A nanobody against an alpha/beta fold hydrolase, one mutation at a time

The starting design is a 114-residue nanobody that uses all three of its binding loops, the CDRs, to sit against loops and helices of an alpha/beta fold hydrolase from Gammaproteobacteria. The target sequence may represent just one domain of that enzyme. Every structure and binding effect described here is computed, and none is measured.

Target sequence: MWSEIAPDQCHNIAVEGYNVVAYQFGDGEETVLCLNGGPGLPCDYLREAHSCLKLHGYRVIAFDQLGTGKSDRPDDASLWTMARYVREVETVRQALGLGKVHLLGHSWGGWLAIEVALHHPGAIRSLILENTVAICRIWCRS

Starting nanobody: QVQLVESGGGLVQVGGSLRLSCVVSGSISGLGVMGWYRQAPGKRREMVADILSDGYAVYAGSVKGRFTISRDNAKKTSYLQMNNVKPEDTGVYYCRLAYRDNYWGQGTQVTVSS

Folding the sequences together gives this model.
């Protein structure tokens, strides 16, 4: 019924003074960095759906965005801006030494992925948009 | 479609205990994170507890040490054990499933009487 693949590593990443927890599956050279929907959905569902990509040579990274899951849950309303979410993604990418990534966004996470790609185009190998309104000619097929 | 059905709400005396249950039904391929939120009259809905897919539990500070969240994945059910209840625990309690989207129950009333 439910498949639970344990992460190969868990990382604690400092993001602008807060702890963000990331989960790693596999150690391949190509990275898929997963961005949760909602906003405010923890990464459980998305890592469940994509962790199997480690069996195809990918390193899969998912993380609990600030305020969700095992990450810090500050009570500061000024934190919940697209700009801050973009900085969070970039900080995670840099802290884990991921280089260029395949950026995978589900639903609202697809909008976040687009914003990350616009602000950091050199960091992105491709965009994968799942259940997001826009269809990317090169990067998505759903 | 996915449905969440709460049960176990009602009237409880200050210092007493109450156990809430939430059953997930319908076509869903996974469970993700299950949680309980509450809303008192005139206030916004607030998180009470979350239980992650690996069983890790997170609590609001106001209920930590008094409430316990648990889950039974085989039964697609979450539980909120409420002990040593206080008047400020009065409100409508909503179960939440965070799996590809947010799903909510219709809520169950908990009223703490002195």
């Amino acid at each position: 019924m439910w498949s639970e693949i344990a992460p190969d590593q868990c990382h604690n990443i400092a993001v602008e003074g807060y702890n963000v927890v990331a989960y790693q599956f596999g150690d391949g050279e190509e990275t898929v960095l997963c961005l949760n929907g909602g906003p405010g959905l923890p990464c459980d569902y998305l890592r469940e759906a994509h962790s199997c990509l480690k069996l195809h040579g990918y390193r899969v990274i998912a993380f609990d965005q600030l305020g969700t899951g095992k990450s810090d849950r500050p009570d500061d309303a000024s934190l919940w801006t697209m700009a801050r979410y973009v900085r969070e993604v970039e900080t995670v990418r840099q802290a884990l030494g991921l280089g260029k990534v395949h950026l995978l966004g589900h639903s609202w996470g697809g909008w976040l992925a687009i914003e990350v790609a616009l602000h950091h185009p050199g960091a992105i190998r491709s965009l994968i948009l799942e259940n997001t309104v826009a269809i990317c000619r090169i990067w998505c097929r759903s | 479609q996915v449905q969440l059905v709460e049960s176990g709400g009602g009237l409880v005396q200050v210092g007493g205990s109450l156990r809430l249950s939430c059953v997930v039904s319908g076509s869903i391929s996974g469970l993700g994170v299950m949680g309980w939120y509450r809303q008192a009259p005139g206030k916004r809905r607030e998180m009470v507890a979350d239980i992650l897919s690996d069983g890790y539990a997170v609590y609001a500070g106001s209920v930590k040490g008094r409430f316990t969240i648990s889950r039974d994945n085989a039964k697609k059910t979450s539980y909120l054990q409420m002990n040593n209840v206080k008047p400020e625990d009065t409100g409508v309690y909503y179960c939440r499933l965070a799996y590809r989207d947010n799903y909510w129950g219709q809520g169950t009333q908990v009223t703490v009487s002195s």

Residues are numbered sequentially along each chain, without an antibody numbering scheme. In the binder's CDR1, L31 rests on the target's W2, and V33 lies against its P42 and D44. In CDR2, S53 hydrogen bonds to the target's D44, while D50 and D54 form salt bridges with its R73 and K70, respectively. The binder's L52, Y56 and V58 pack around that same basic loop.

In CDR3, R96 hydrogen bonds to the backbone of the target's G40, and A98 touches its P42. The binder's Y99 and R100 both lean on the target's Y45, with Y99 also hydrogen bonding to its E48. Each round mutates the binder and compares the result with the reference, the best design so far.

What happens with L52Y, in CDR2? It ranks far worse. The leucine packs against the target's G69 and K70, whereas the tyrosine variant cannot be placed on the target with confidence. Packing against a glycine means lying close to the backbone, so there may be too little room for a long, rigid ring.

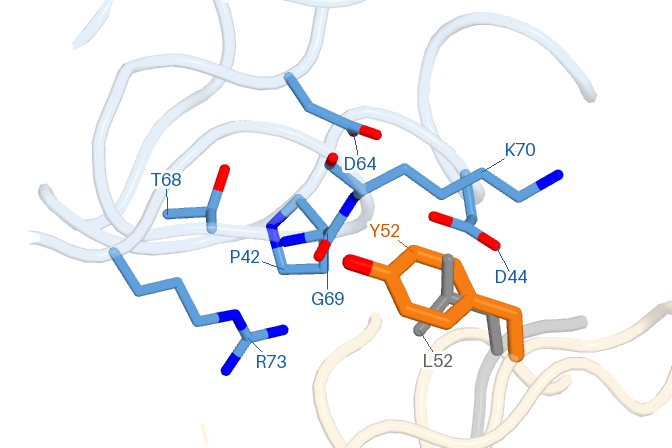
L52Y overlaid on the earlier pose near target G69, K70 and R73, with the old side chain in gray, the new one in orange and target residues in blue. Only one of the repeated predictions is pictured each time, with dashes for its possible hydrogen bonds; only those that persist from model to model count as bonds in the text.

How does G32Y fare in CDR1? This mutation is predicted to be very harmful. The glycine only grazes the target's D44, and with tyrosine there is no reliable pose to inspect. Glycine takes little space and allows backbone angles that other residues resist, and either property could matter here.

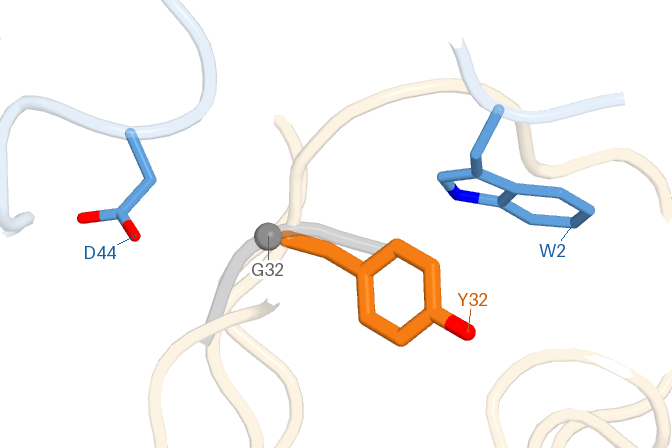
G32Y overlaid on the earlier pose, with target W2 and D44.

And G30N, in the same loop? The variant ranks far below the reference. G30 has no consistent contact with the target, yet the asparagine version yields no trustworthy pose. The contacts do not explain this, though the loop may need glycine to hold its shape.

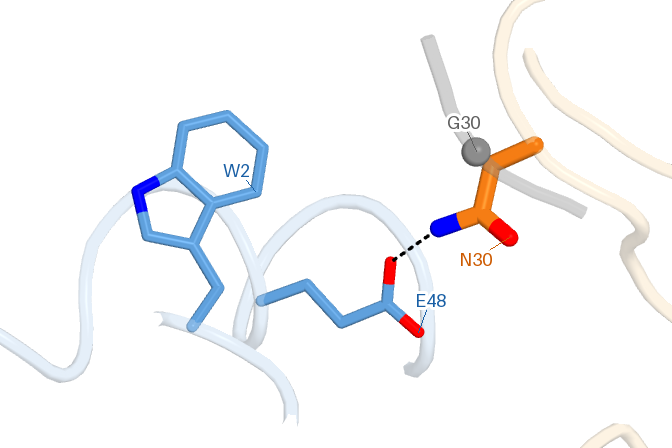
G30N, shown with target W2 and E48.

What does L31H do, between those glycines? It ranks far better and becomes the reference. The leucine packs on the target's W2, while the histidine gives that up and only brushes its S3 and E48. Such light contacts do not account for so large a gain. One possibility is that a more polar side chain suits a spot beside a serine and a glutamate.

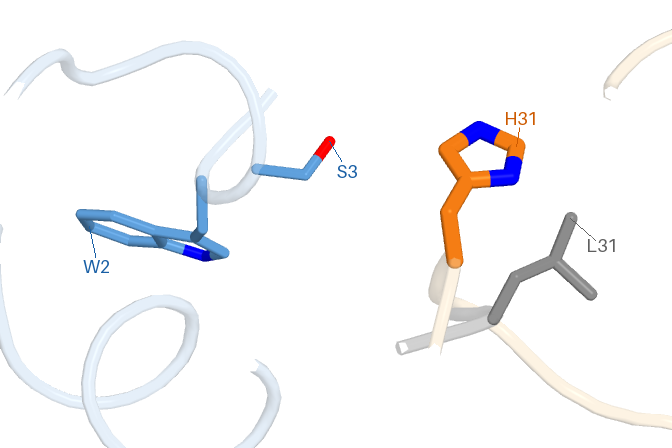
L31H, shown with target W2 and S3.

With H31 carried forward, how does V33I compare in CDR1? The prediction is that it is very harmful. Valine lies against the target's P42 and D44, but isoleucine keeps only P42. The binder's S53 also loses its packing and hydrogen bonds to D44. A single extra methylene group seems enough to push CDR2 off that aspartate, which shows how a conservative mutation can act through a neighbor.

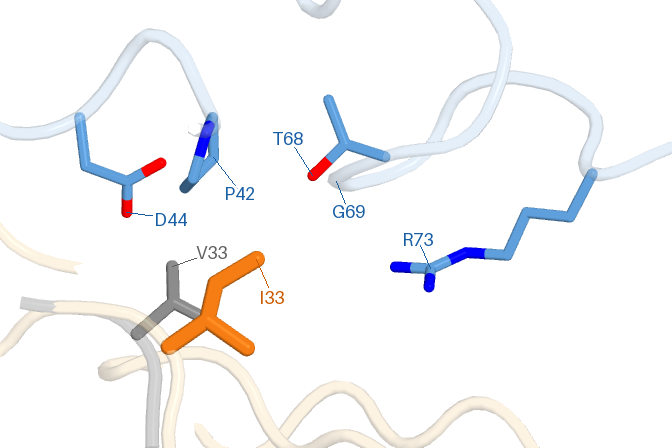
V33I, shown with target P42, D44 and the nearby T68, G69 and R73.

What comes of S53Y, in CDR2? It ranks far worse. The serine sits against the target's D44 and hydrogen bonds to it through both backbone and side chain, while the tyrosine variant has no dependable pose. Tyrosine also has a hydroxyl, but carries it much farther from the backbone, probably too far to do the same job.

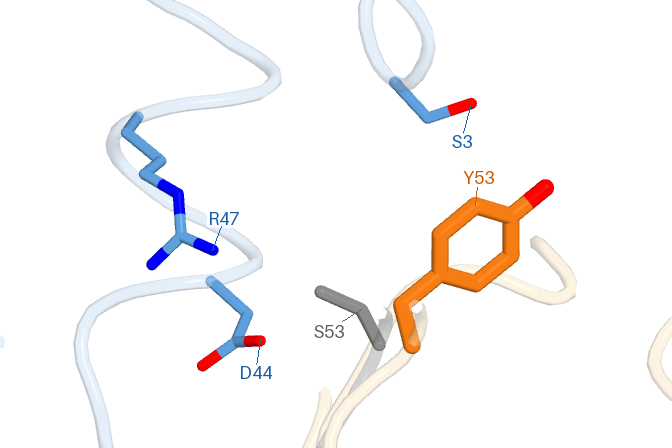
S53Y overlaid on the earlier pose, with target S3, D44 and R47.

How about the smaller change S53N? This too is predicted to be very harmful. Serine's close fit with the target's D44 again gives way to an uncertain placement of the binder. Asparagine can donate hydrogen bonds, so polarity alone appears insufficient. The size of the side chain and the position of its donor probably matter as well.

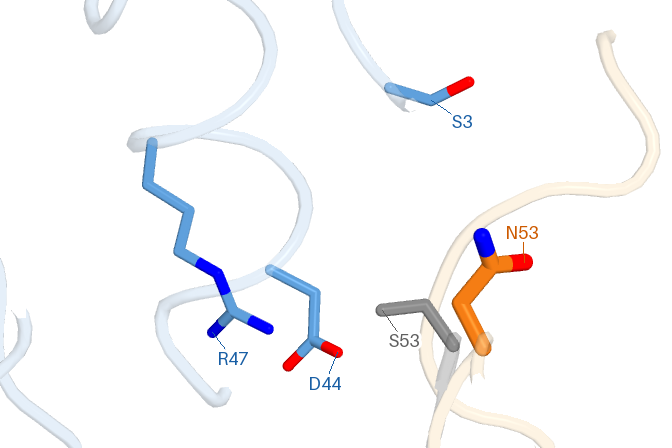
S53N overlaid on the earlier pose, with target S3, D44 and R47.

Where does D54G, the next position along, leave the design? It ranks worse. The aspartate forms a salt bridge with the target's K70. With glycine the binder adopts a different pose, in which this position just skims the target's Q94. The charge pair may help locate CDR2, although glycine's added flexibility could also contribute to the shift.

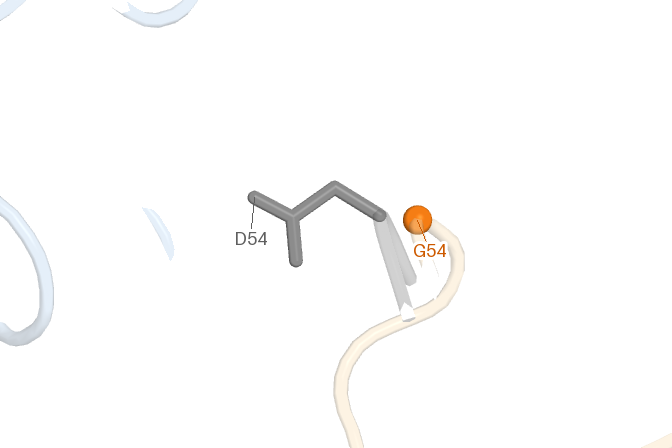
D54G, with the old binder overlaid on the new pose and no target residue near enough to draw.

What is the effect of R96V, at the base of CDR3? The design falls far below the reference in rank. Arginine hydrogen bonds to the backbone of the target's G40, whereas valine makes no lasting contact and the binder docks differently. Valine has neither the reach nor a side-chain donor for that bond, which suggests that the arginine helps set the binder's orientation.

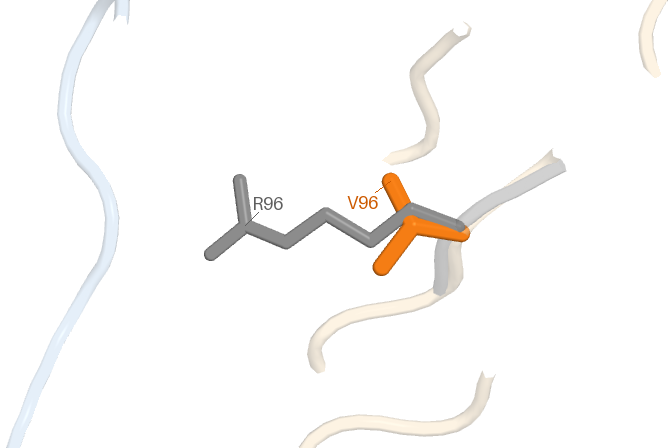
R96V, with the old binder overlaid on the new pose and no target residue within drawing range.

How does R100Y play out, farther along CDR3? It is predicted to be helpful, and the design with H31 and Y100 becomes the reference. In the outgoing reference, the arginine packs on the target's Y45 and H106, and the tyrosine keeps those same partners. The gain may therefore come from a better fit, since a flat, neutral ring can lie against other rings with less flexibility to lose and no charge to bury.

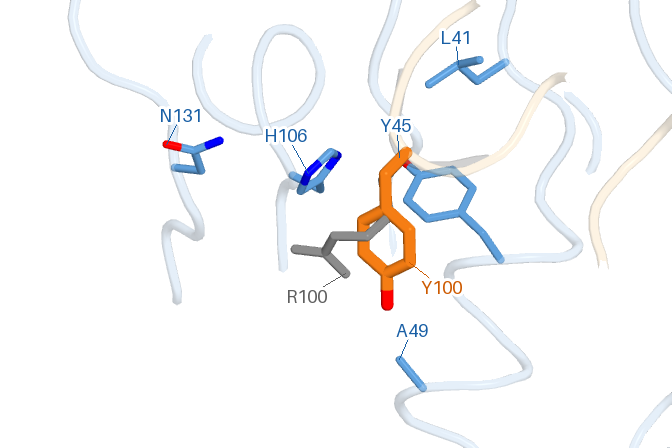
R100Y, shown with target L41, Y45, A49, H106 and N131.

Back in CDR2, what does S53F bring? It ranks far worse. In this reference the serine packs on the target's W2 as well as holding D44, and the phenylalanine variant finds no convincing pose. A nearby tryptophan might seem to invite an aromatic partner, but phenylalanine removes the hydroxyl and adds bulk where space appears tight.

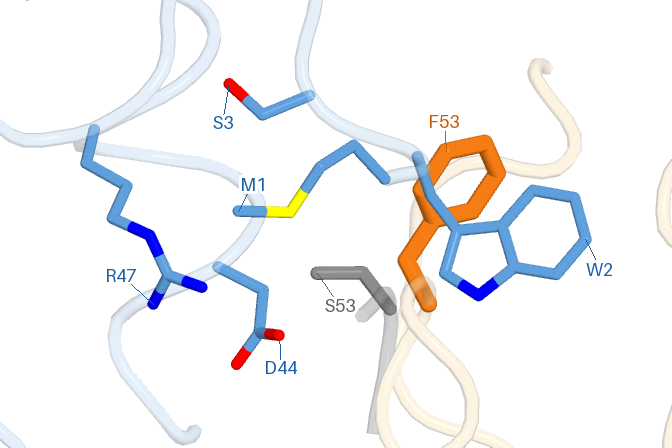
S53F overlaid on the earlier pose, with target W2, S3, D44 and R47.

What follows from D101R, a charge reversal in CDR3? It is predicted to be harmless, ranking about level with the reference, which stays in place. Aspartate and arginine each make only glancing contact with the target's L41. This position seems to lie at the margin of the interface, where neither charge finds a partner.

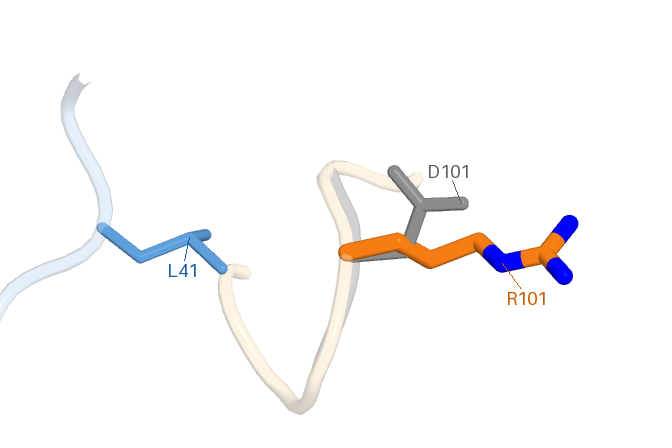
D101R, shown with target L41.

How does the design respond to Y100D, in CDR3? The mutation is predicted to be very harmful. Tyrosine lies against the target's Y45 and H106, while aspartate retains only Y45. The shorter side chain covers less surface, and it probably pays a price for bringing a negative charge into a partly hydrophobic patch.

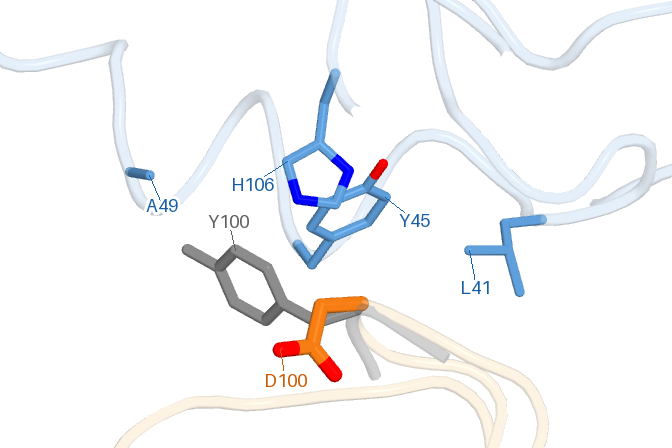
Y100D, shown with target L41, Y45, A49 and H106.

What about its neighbor, with Y99E? The result ranks far worse. The tyrosine packs on the target's Y45, but glutamate has only slight contact with Y45 and L41. The binder's H31 gains packing on the target's E48, which evidently does not compensate. Losing ring-to-ring contact is a likely cause, and repulsion from E48 may add to it.

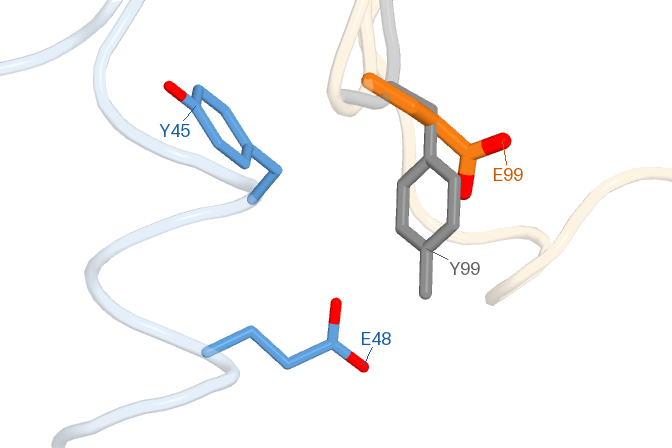
Y99E, shown with target Y45 and E48.

Where does Y100G land? It ranks worse, though by a smaller margin than Y100D. The tyrosine's packing on the target's Y45 and H106 dwindles to faint contact with those residues and L41. Tyrosine thus ranks above arginine, glycine and aspartate here. That pattern suggests the patch rewards broad, neutral packing and tolerates an empty space better than a short acid.

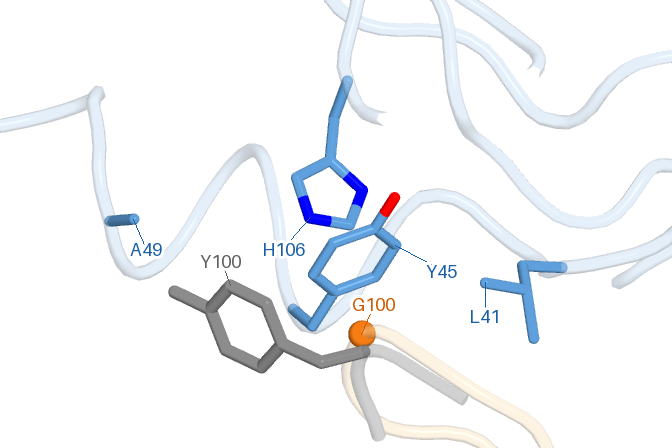
Y100G, shown with target L41, Y45, A49 and H106.

And what does S53T do in CDR2? Its rank is essentially unchanged, so the reference keeps serine. Threonine preserves the packing and the backbone and side-chain hydrogen bonds to the target's D44, though not the packing on W2. Unlike tyrosine, asparagine and phenylalanine, it holds a hydroxyl at the same distance from the backbone as serine does, which probably explains why it is tolerated.

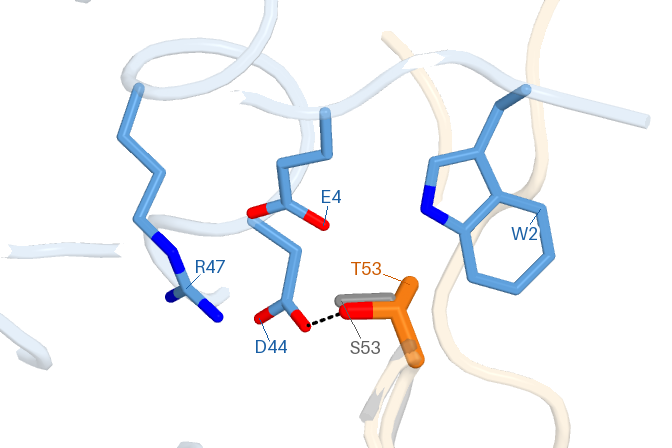
S53T, shown with target W2, E4, D44 and R47.

The best design overall carries L31H and R100Y. It ranks far better than the start, and its interface is predicted with confidence.

Final nanobody: QVQLVESGGGLVQVGGSLRLSCVVSGSISGHGVMGWYRQAPGKRREMVADILSDGYAVYAGSVKGRFTISRDNAKKTSYLQMNNVKPEDTGVYYCRLAYYDNYWGQGTQVTVSS

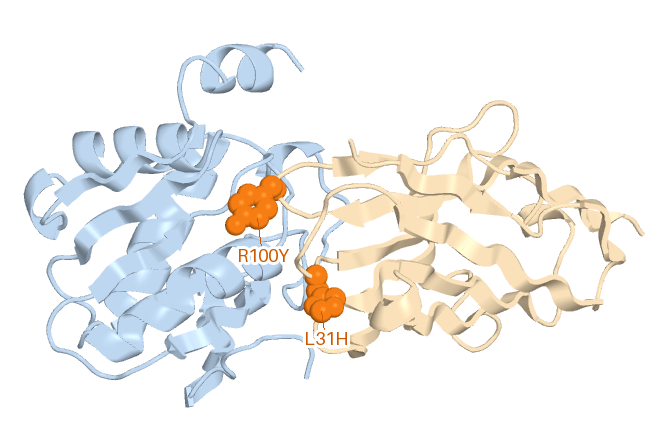
The whole final complex, with the target in pale blue, the binder in pale orange and the side chains that differ from the start as orange spheres.

The predictions favor a binder that fits closely around the target's P42 and D44, with valine at binder position 33 and a small hydroxyl side chain, serine or threonine, at 53. They also favor a long hydrogen bond donor at 96, where arginine reaches the target's G40 backbone. Beside the target's K70 and R73, the preferred design has leucine at 52 and aspartate at 54. Its D50, Y56, V58 and A98 also contact the target, but their importance is untested.

On the target's Y45 and H106 patch, the predictions favor aromatic rings, with tyrosine at binder positions 99 and 100. Histidine is preferred to leucine at 31, for reasons the contacts leave open, and 101 accepts either charge tried. The changes they warn against are added bulk at 33 or 52, the side chains larger than threonine tried at 53, acids at 99 or 100, stripping back the side chains at 54, 96 or 100, and the replacements tried for the glycines at 30 and 32.